# A minibinder interface with a Spirosoma DUF1795 protein

The target is a DUF1795 domain-containing protein from Spirosoma, and the sequence used here may represent one domain of it.

Target sequence: MEPKNLPPTNYLFRFEGGNDNSYAFTTSTGIAYLVRFKPTPYIISEEWVFHTDVYELVIDLVDNPTGKPPTLDLVIPATLAAIIRDFYARTSLAITIYICDSSDGRQKSRERKFASWFQTYNPGTMVRFDYMIQDHTDGQSYYITLITSLWNPHIHDIISEFQRVADGYNDPK

The starting design is a 63-residue minibinder with a short N-terminal strand and two helices.

Starting sequence: QLLSILVSPDNKDPLKVLLDFFKREYEDARRAFERNPDDDDIRARYNRARVFYEEFLESYLSQ

The predicted pose of the binder on its target:
């Protein structure tokens, strides 16, 4: 049995909509998060009908009234999983990418944290594929996580196309 | 009753990992169907698993 008798519940969140499919929630300590599924149809070839199903997941801490670095809060990953489930109920064929950029040098640590959340709180019958891209112009590694429904009828072509795109970055011609 | 599968992309063929998953799900669903052929939910699982495996395999072999 896990350390608690039940898995952590999630914070109440609100779907705010808009072009970026925004979600908002506030933690028990008053920290405010904005979670967006931003349409990114230009990531893959427009020849694929599913190119408009691609969204970038962006998680922003937008207000921290505590004035201190956030402490460990296991309700946050449960909340993110619930948000992802809500988004997929609205857009069942969505293809979600999470990009862990290198702006602060911690991209590998953030990728591992996201992967741990996905494994623990899988938001449904979804699959995760991880890609690593080396940007030759700045020498940084970018970790990209792709999430989509296991039962997406385009699953083979989605994975093939994202692999092709990632290969193009790693071996530009 | 299919739980999500975490697919590891560490190997160089993530499509093979999914193919193996769909093959296993098809085999599991077939065995469940053979035990309870009159259960509508079990039959639906089997039919979905068969179609996905057959279509994924066709795509995988033609790449």
């Amino acid at each position: 049995m896990e350390p608690k008798n039940l898995p952590p519940t999630n914070y109440l969140f609100r779907f705010e909509g808009g072009n970026d499919n925004s979600y908002a929630f506030t933690t028990s300590t008053g920290i405010a998060y904005l979670v967006r599924f931003k349409p990114t149809p230009y990531i893959i070839s427009e020849e694929w009908v599913f190119h408009t199903d691609v969204y970038e997941l962006v998680i922003d801490l937008v207000d921290n009234p505590t004035g201190k670095p956030p402490t460990l809060d296991l309700v946050i990953p449960a909340t993110l999983a619930a948000i992802i489930r809500d988004f997929y109920a609205r857009t069942s064929l969505a293809i979600t990418i999470y990009i862990c950029d290198s702006s602060d040098g911690r991209q590998k640590s953030r990728e591992r944290k996201f992967a741990s959340w996905f494994q623990t709180y899988n938001p449904g019958t979804m699959v995760r594929f991880d890609y690593m891209i080396q940007d030759h112009t700045d020498g940084q590694s970018y970790y990209i996580t792709l999430i989509t429904s296991l039962w997406n009828p385009h699953i083979h072509d989605i994975i093939s196309e994202f692999q092709r795109v990632a290969d193009g970055y790693n071996d530009p011609k | 009753q299919l739980l999500s599968i975490l697919v590891s992309p560490d190997n160089k063929d993530p499509l093979k990992v999914l193919l193996d998953f769909f093959k296993r799900e098809y085999e599991d669903a077939r065995r469940a169907f053979e035990r309870n052929p009159d259960d509508d939910d079990i039959r639906a699982r089997y039919n979905r698993a068969r179609v996905f495996y057959e279509e994924f395999l066709e795509s995988y072999l033609s790449q």

The site on the target comprises a strand from M126 to M132, the loop from N122 to T125, a second loop from L150 to P153, and helical residues including F118, Q119, I155, H156, I159 and Q163. All structures and binding effects described here are predicted by computation, and none is measured in the laboratory. Each round makes one edit to the best design so far and is compared with that design.

## The binder's strand and the end of helix 2

Round 1 makes the edit Y60F, and the modelled interaction gets weaker. Binder Y60, near the end of helix 2, only grazes target H156, yet without its hydroxyl the complex can no longer be placed with confidence. So marginal a contact does not explain the loss. Tyrosine stays.

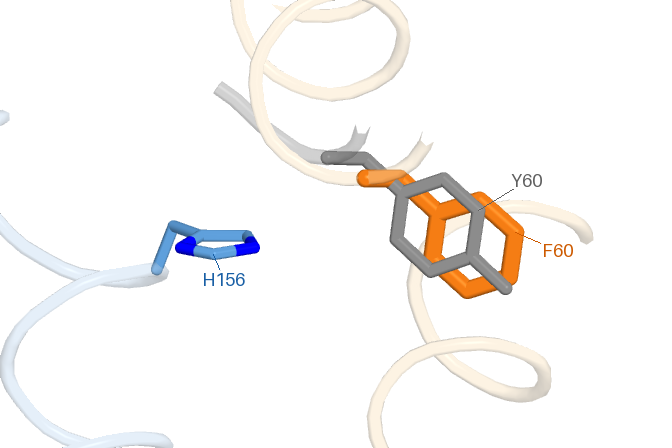
Y60F beside target H156, with the old side chain in gray, the new one in orange and target residues in blue. In every panel, a dashed line is a polar contact in that particular model; only those that persist from model to model count as bonds in the text.

In round 2, V7I makes the modelled interaction stronger. This position on the binder's strand rests against target F129 both before and after the edit. Isoleucine keeps the β-branching that suits a strand and adds one carbon, which may fill the space beside the aromatic ring more fully. V7I is carried forward.

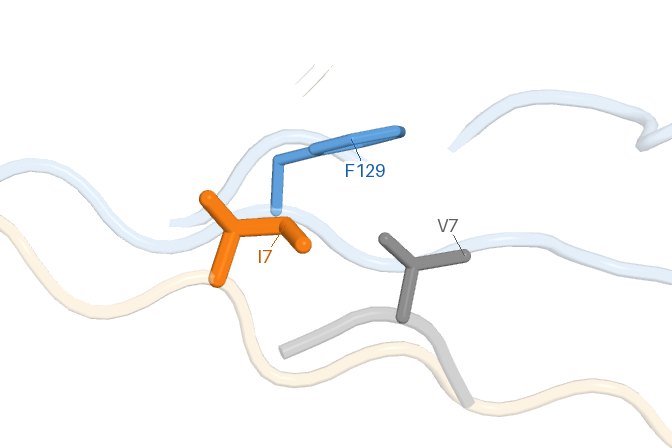
V7I beside target F129, with the old binder laid onto the new pose.

The modelled interaction weakens with F56Q in round 3. In helix 2, the binder's phenylalanine lies against target I155 and H156, whereas glutamine only brushes these residues and P153. Binder Q63 gains a hydrogen bond to H156, but binder I5 loses target V127 and binder R48 loses target W151. A flexible polar side chain probably covers this patch less well than a broad nonpolar ring, and F56 is retained.

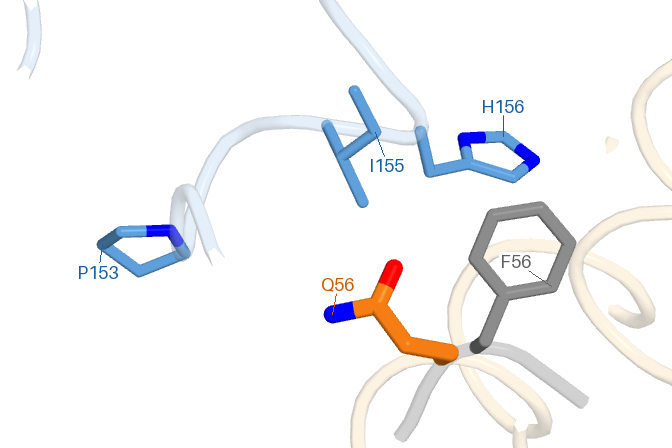
F56Q with target P153, I155 and H156.

Round 4 tests S4G, which leaves the modelled interaction about the same. Serine on the binder's strand forms a hydrogen bond to target Q119, while glycine makes only faint contact with Q119, G124 and M126. Elsewhere, binder F21 gains target W151 and binder F22 loses target L150. The serine's bond appears dispensable, but removing it brings no benefit, so S4 remains.

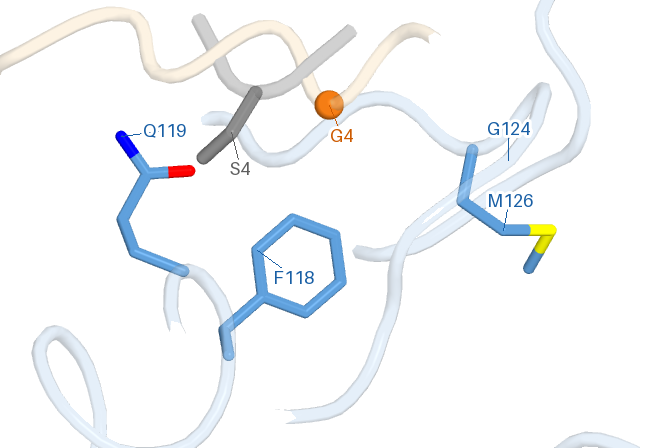
S4G with target F118, Q119, G124 and M126.

## The helices and the loop before helix 1

With D40P in round 5, the modelled interaction is essentially unchanged. Neither aspartate nor proline at this helix 2 position stays in contact with the target. Binder E25 loses its contact with target W151, at no evident cost. The edit is not kept.

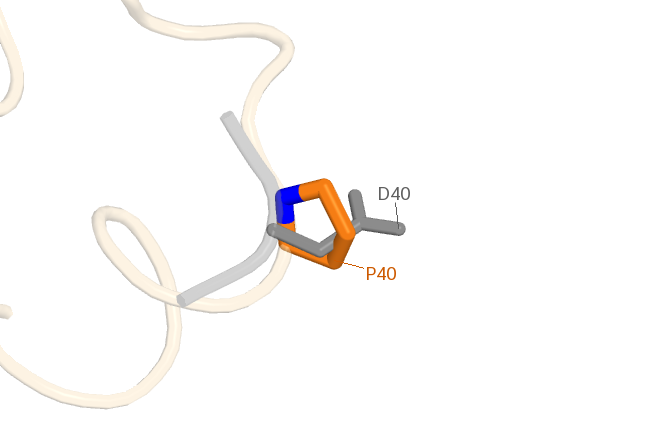
D40P, with no target residue close enough to be drawn.

Round 6 introduces Y60V, and the modelled interaction becomes much weaker. The faint contact between binder Y60 and target H156 again gives way to a complex whose arrangement is uncertain. Both replacements at this position remove the hydroxyl, and valine also removes the ring and is less suited to a helix. Tyrosine may therefore support the binder's own structure, although the contacts cannot establish this. Y60 is preserved.

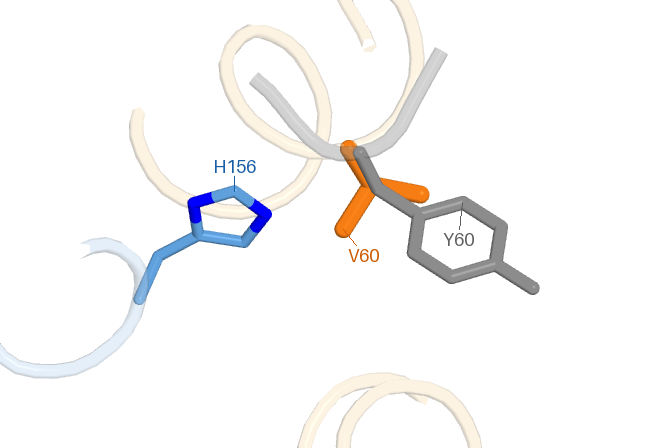
Y60V beside target H156.

F22Y, in round 7, strengthens the modelled interaction. Phenylalanine in binder helix 1 sits against target L150, W151 and I155. Tyrosine keeps the W151 and I155 contacts and forms a hydrogen bond to the backbone of L150. Binder L18 also gains target I155, binder F21 gains W151, and binder Q63 bonds to H156. The likely advantage is that the ring still covers the hydrophobic surface while the hydroxyl finds a polar partner in the loop. F22Y joins V7I in the best design so far.

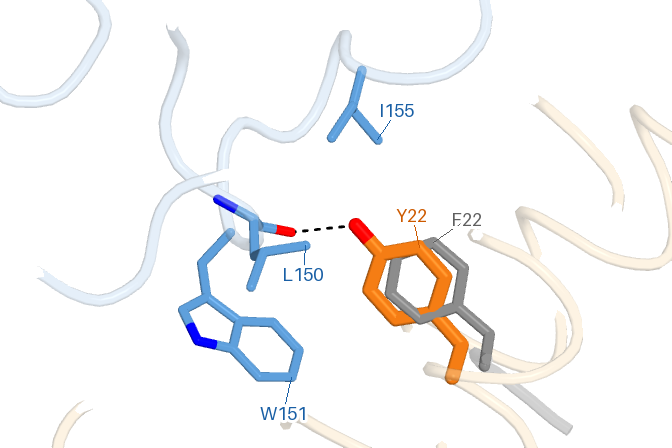
F22Y with target L150, W151 and I155.

Round 8 brings K12A and no appreciable change in the modelled interaction. The residue lies in the binder loop before helix 1 and has no lasting contact with the target in either form. Target D130 gains a contact with binder L6 and loses one with binder P9. The lysine's charge seems to matter little here, and the edit is set aside.

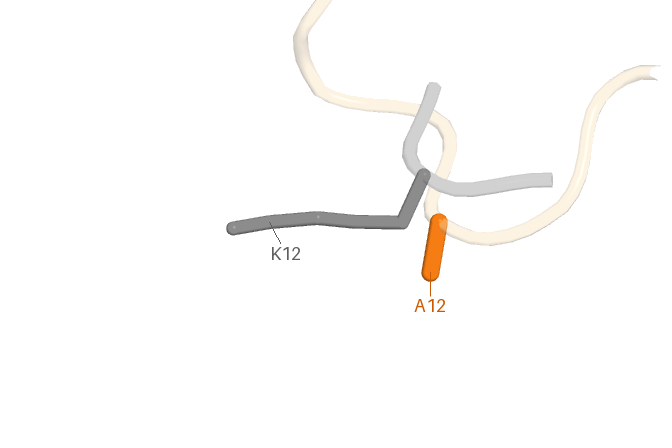
K12A, which has no target residue near enough to show.

## Around the target's strand

The modelled interaction holds steady with L18V in round 9. Leucine in binder helix 1 touches target F129 and I155, and the shorter valine touches F129 and I159. On the binder's strand, S4 gains a hydrogen bond to target R128 and loses F118, while I7 reaches target Y131. The contact with target D130 again passes from binder P9 to L6. Either aliphatic side chain appears adequate for this hydrophobic patch, and L18 stays.

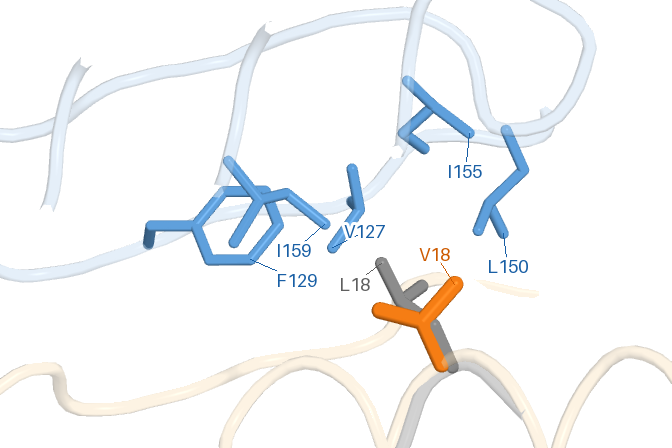
L18V with target V127, F129, L150, I155 and I159.

Round 10 makes the edit I7W, with little effect on the modelled interaction. Binder I7 contacts target V127 and F129 and forms backbone hydrogen bonds with R128 and D130. Tryptophan keeps F129 and the D130 bond and reaches Y131, but gives up V127 and the R128 bond. Binder S4 also loses target F118. The position evidently has room for a large hydrophobic group, though the added reach may be offset by poorer strand pairing. Isoleucine is retained.

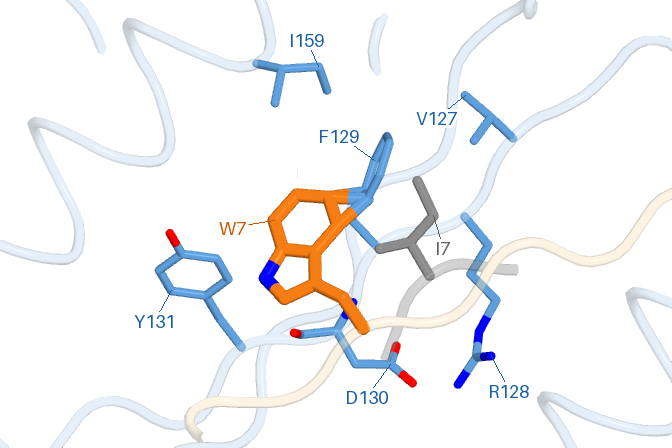
I7W with target V127, R128, F129, D130, Y131 and I159.

In round 11, L6Y gives a stronger modelled interaction. Leucine on the binder's strand lies against target R128. Tyrosine keeps that contact, extends to D130 and forms a hydrogen bond with it. This face of the target's strand is charged, and tyrosine plausibly suits it by offering a flat ring to the arginine and a hydrogen bond donor to the aspartate. The gain comes even though binder L18 loses target F129 and I155. L6Y is carried forward with V7I and F22Y.

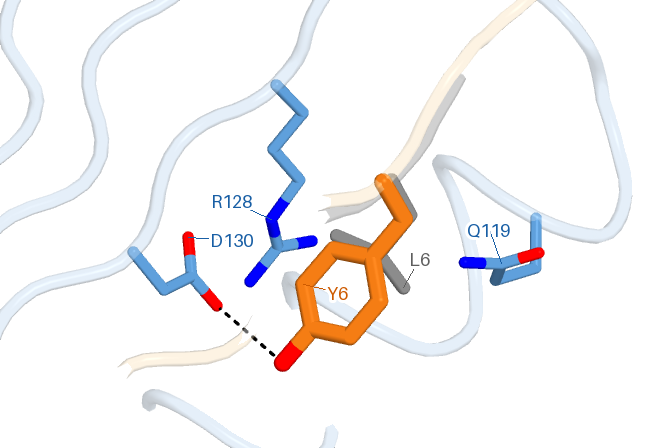
L6Y with target Q119, R128 and D130.

## The helical body and the binder's N-terminal region

F33Y in round 12 leaves the modelled interaction where it was. This helix 1 position does not engage the target as either residue. Unlike the hydroxyl introduced at binder position 22, this one has no target partner, which probably explains the different result. The edit is not adopted.

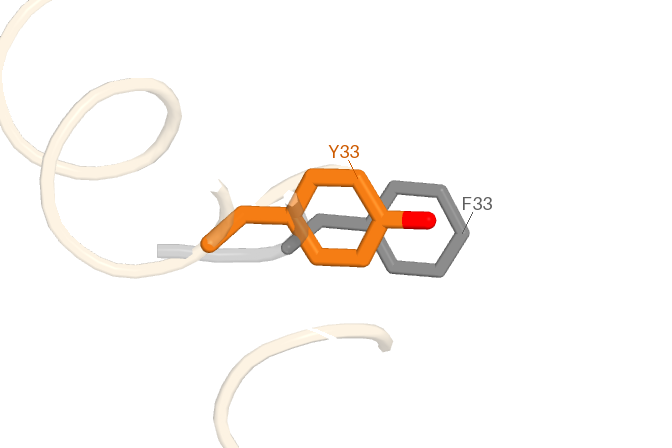
F33Y, with no target residue within drawing range.

Round 13 tests A49V, and the modelled interaction is about as strong as before. Alanine in binder helix 2 has no persistent target contact, whereas valine reaches target W151. Binder Y6, L18 and Y22 gain target A115, I155 and L150, respectively, while binder L2, P14 and R48 lose target G124, Q163 and W151. The extra bulk seems to redistribute contacts without improving the overall fit, so A49 remains.

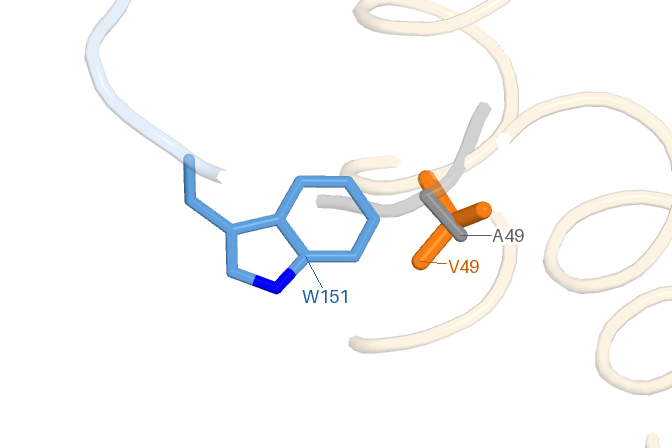
A49V beside target W151.

No clear shift in the modelled interaction follows L2N in round 14. Leucine at the binder's N-terminal end rests on target G124 and T125, while asparagine merely skims N122. Giving up those loop contacts costs little, suggesting that this edge of the site does not need a hydrophobic partner. The best design so far keeps L2.

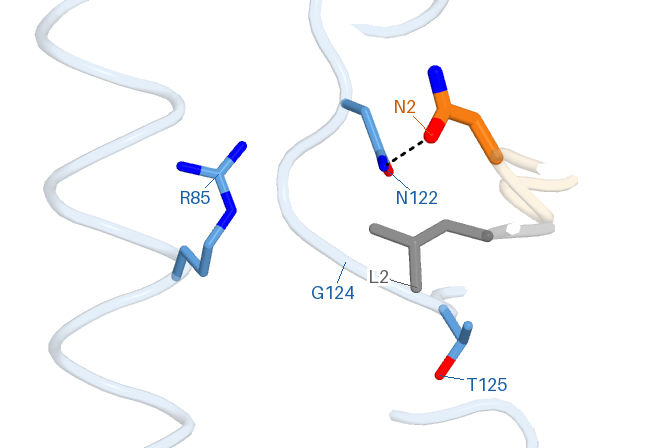
L2N with target R85, N122, G124 and T125.

In round 15, P14V makes the modelled interaction much weaker. Proline at the start of binder helix 1 nestles against target F129, I159 and Q163, and with valine no reliable arrangement of the complex emerges. Valine is similar in size and also nonpolar, so hydrophobicity alone seems insufficient. Proline's ring restrains the backbone and suits the first turn of a helix, which may hold this part of the binder in register with the target. P14 is preserved.

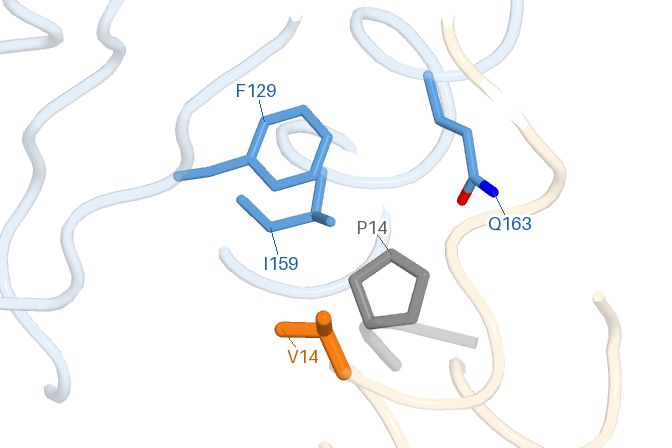
P14V with target F129, I159 and Q163, the variant laid onto the earlier design's pose.

## Strand pairing and the face of helix 2

Round 16 introduces S59Q, and the modelled interaction stays level. Serine and glutamine in binder helix 2 both contact target H156. The longer polar side chain finds no additional partner, consistent with a position that tolerates either length. Serine stays.

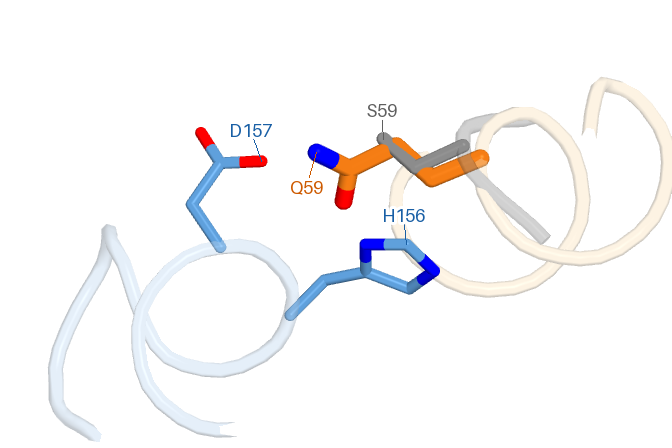
S59Q with target H156 and D157.

With L3S in round 17, the modelled interaction again changes little. Binder L3 forms a backbone hydrogen bond with target M126, whereas serine has only glancing contacts with N122, G124, T125, M126 and L150. Binder L2 also loses target G124. The outer end of the strand can apparently loosen without penalty, and the edit is not kept.

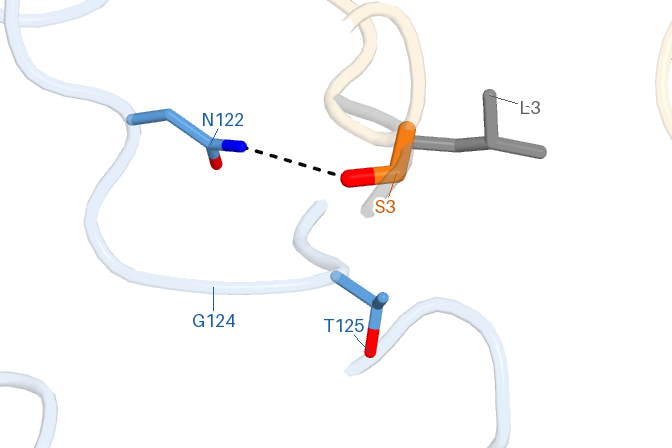
L3S with target N122, G124 and T125.

The modelled interaction is similarly unmoved by I5L in round 18. Both isomers on the binder's strand make backbone hydrogen bonds with target M126 and R128 and lie against V127 and L150. Binder S4 loses its hydrogen bond to the backbone of target G124. With pairing and hydrophobic cover preserved at position 5, the branching pattern seems unimportant. I5 remains.

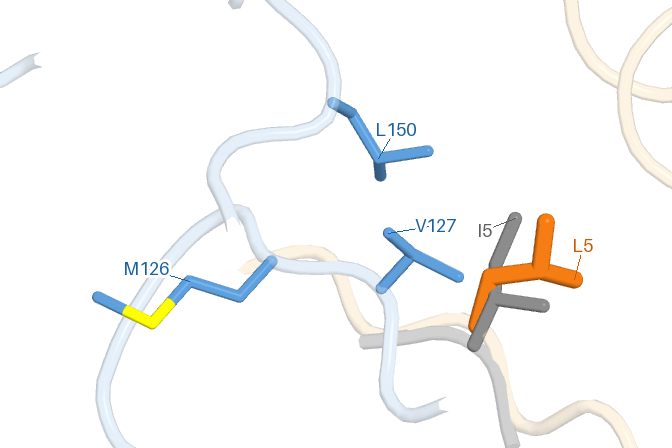
I5L with target M126, V127 and L150.

Round 19 makes the edit F52I, and the modelled interaction gets weaker. Phenylalanine in binder helix 2 spans target W151, N152 and P153, but isoleucine reaches only W151. Binder E25 and R48 both lose W151, and target I155 gains binder L18 while losing Y22. A flat aromatic ring probably covers this loop, and supports the neighboring side chains, better than a compact branched group. F52 is retained.

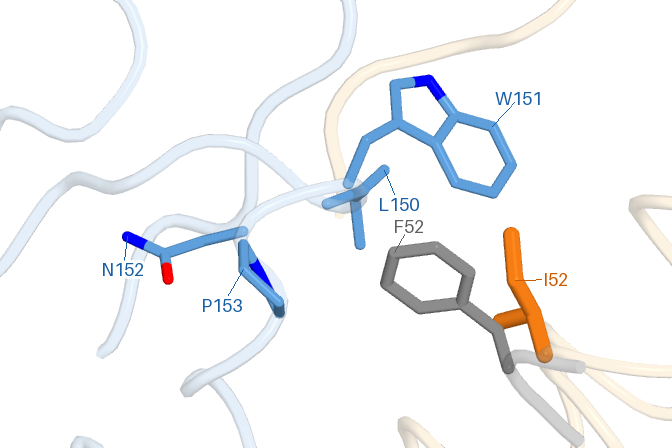
F52I with target L150, W151, N152 and P153.

## The assembled interface

The best design overall comes from round 11 and carries L6Y, V7I and F22Y. Its modelled interaction is much stronger than that of the starting design, and its interface is predicted with confidence.

Final sequence: QLLSIYISPDNKDPLKVLLDFYKREYEDARRAFERNPDDDDIRARYNRARVFYEEFLESYLSQ

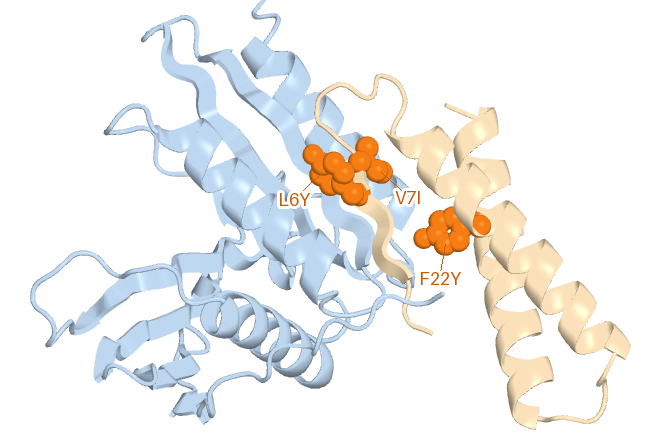
The whole final complex, with the target in pale blue, the binder in pale orange and the side chains that differ from the start as orange spheres.

The predictions favor a binder strand that pairs with the backbone of target M126, R128 and D130, with side chains matched to each face. Toward hydrophobic V127 and F129, they favor isoleucine or leucine at binder position 5 and a nonpolar residue larger than valine at position 7, where tryptophan adds nothing over isoleucine. Toward charged R128 and D130, they favor tyrosine at position 6.

From the helices, the predictions favor proline at binder position 14 against target F129, I159 and Q163, and an aliphatic residue at position 18. The target surface from L150 to H156 is best met by aromatic rings: binder Y22, which also bonds to the L150 backbone, F52 across the loop, and F56 against I155 and H156. Binder Y60 is favored as well, despite its scant contact with the target.

The changes to avoid, by these predictions, are replacing P14 with valine, trading the ring of F52 or F56 for a smaller aliphatic or a polar side chain, and exchanging Y60 even for phenylalanine. The edits tested at binder positions 2 to 4, 49 and 59, and away from the interface at 12, 33 and 40, are tolerated but bring no predicted gain.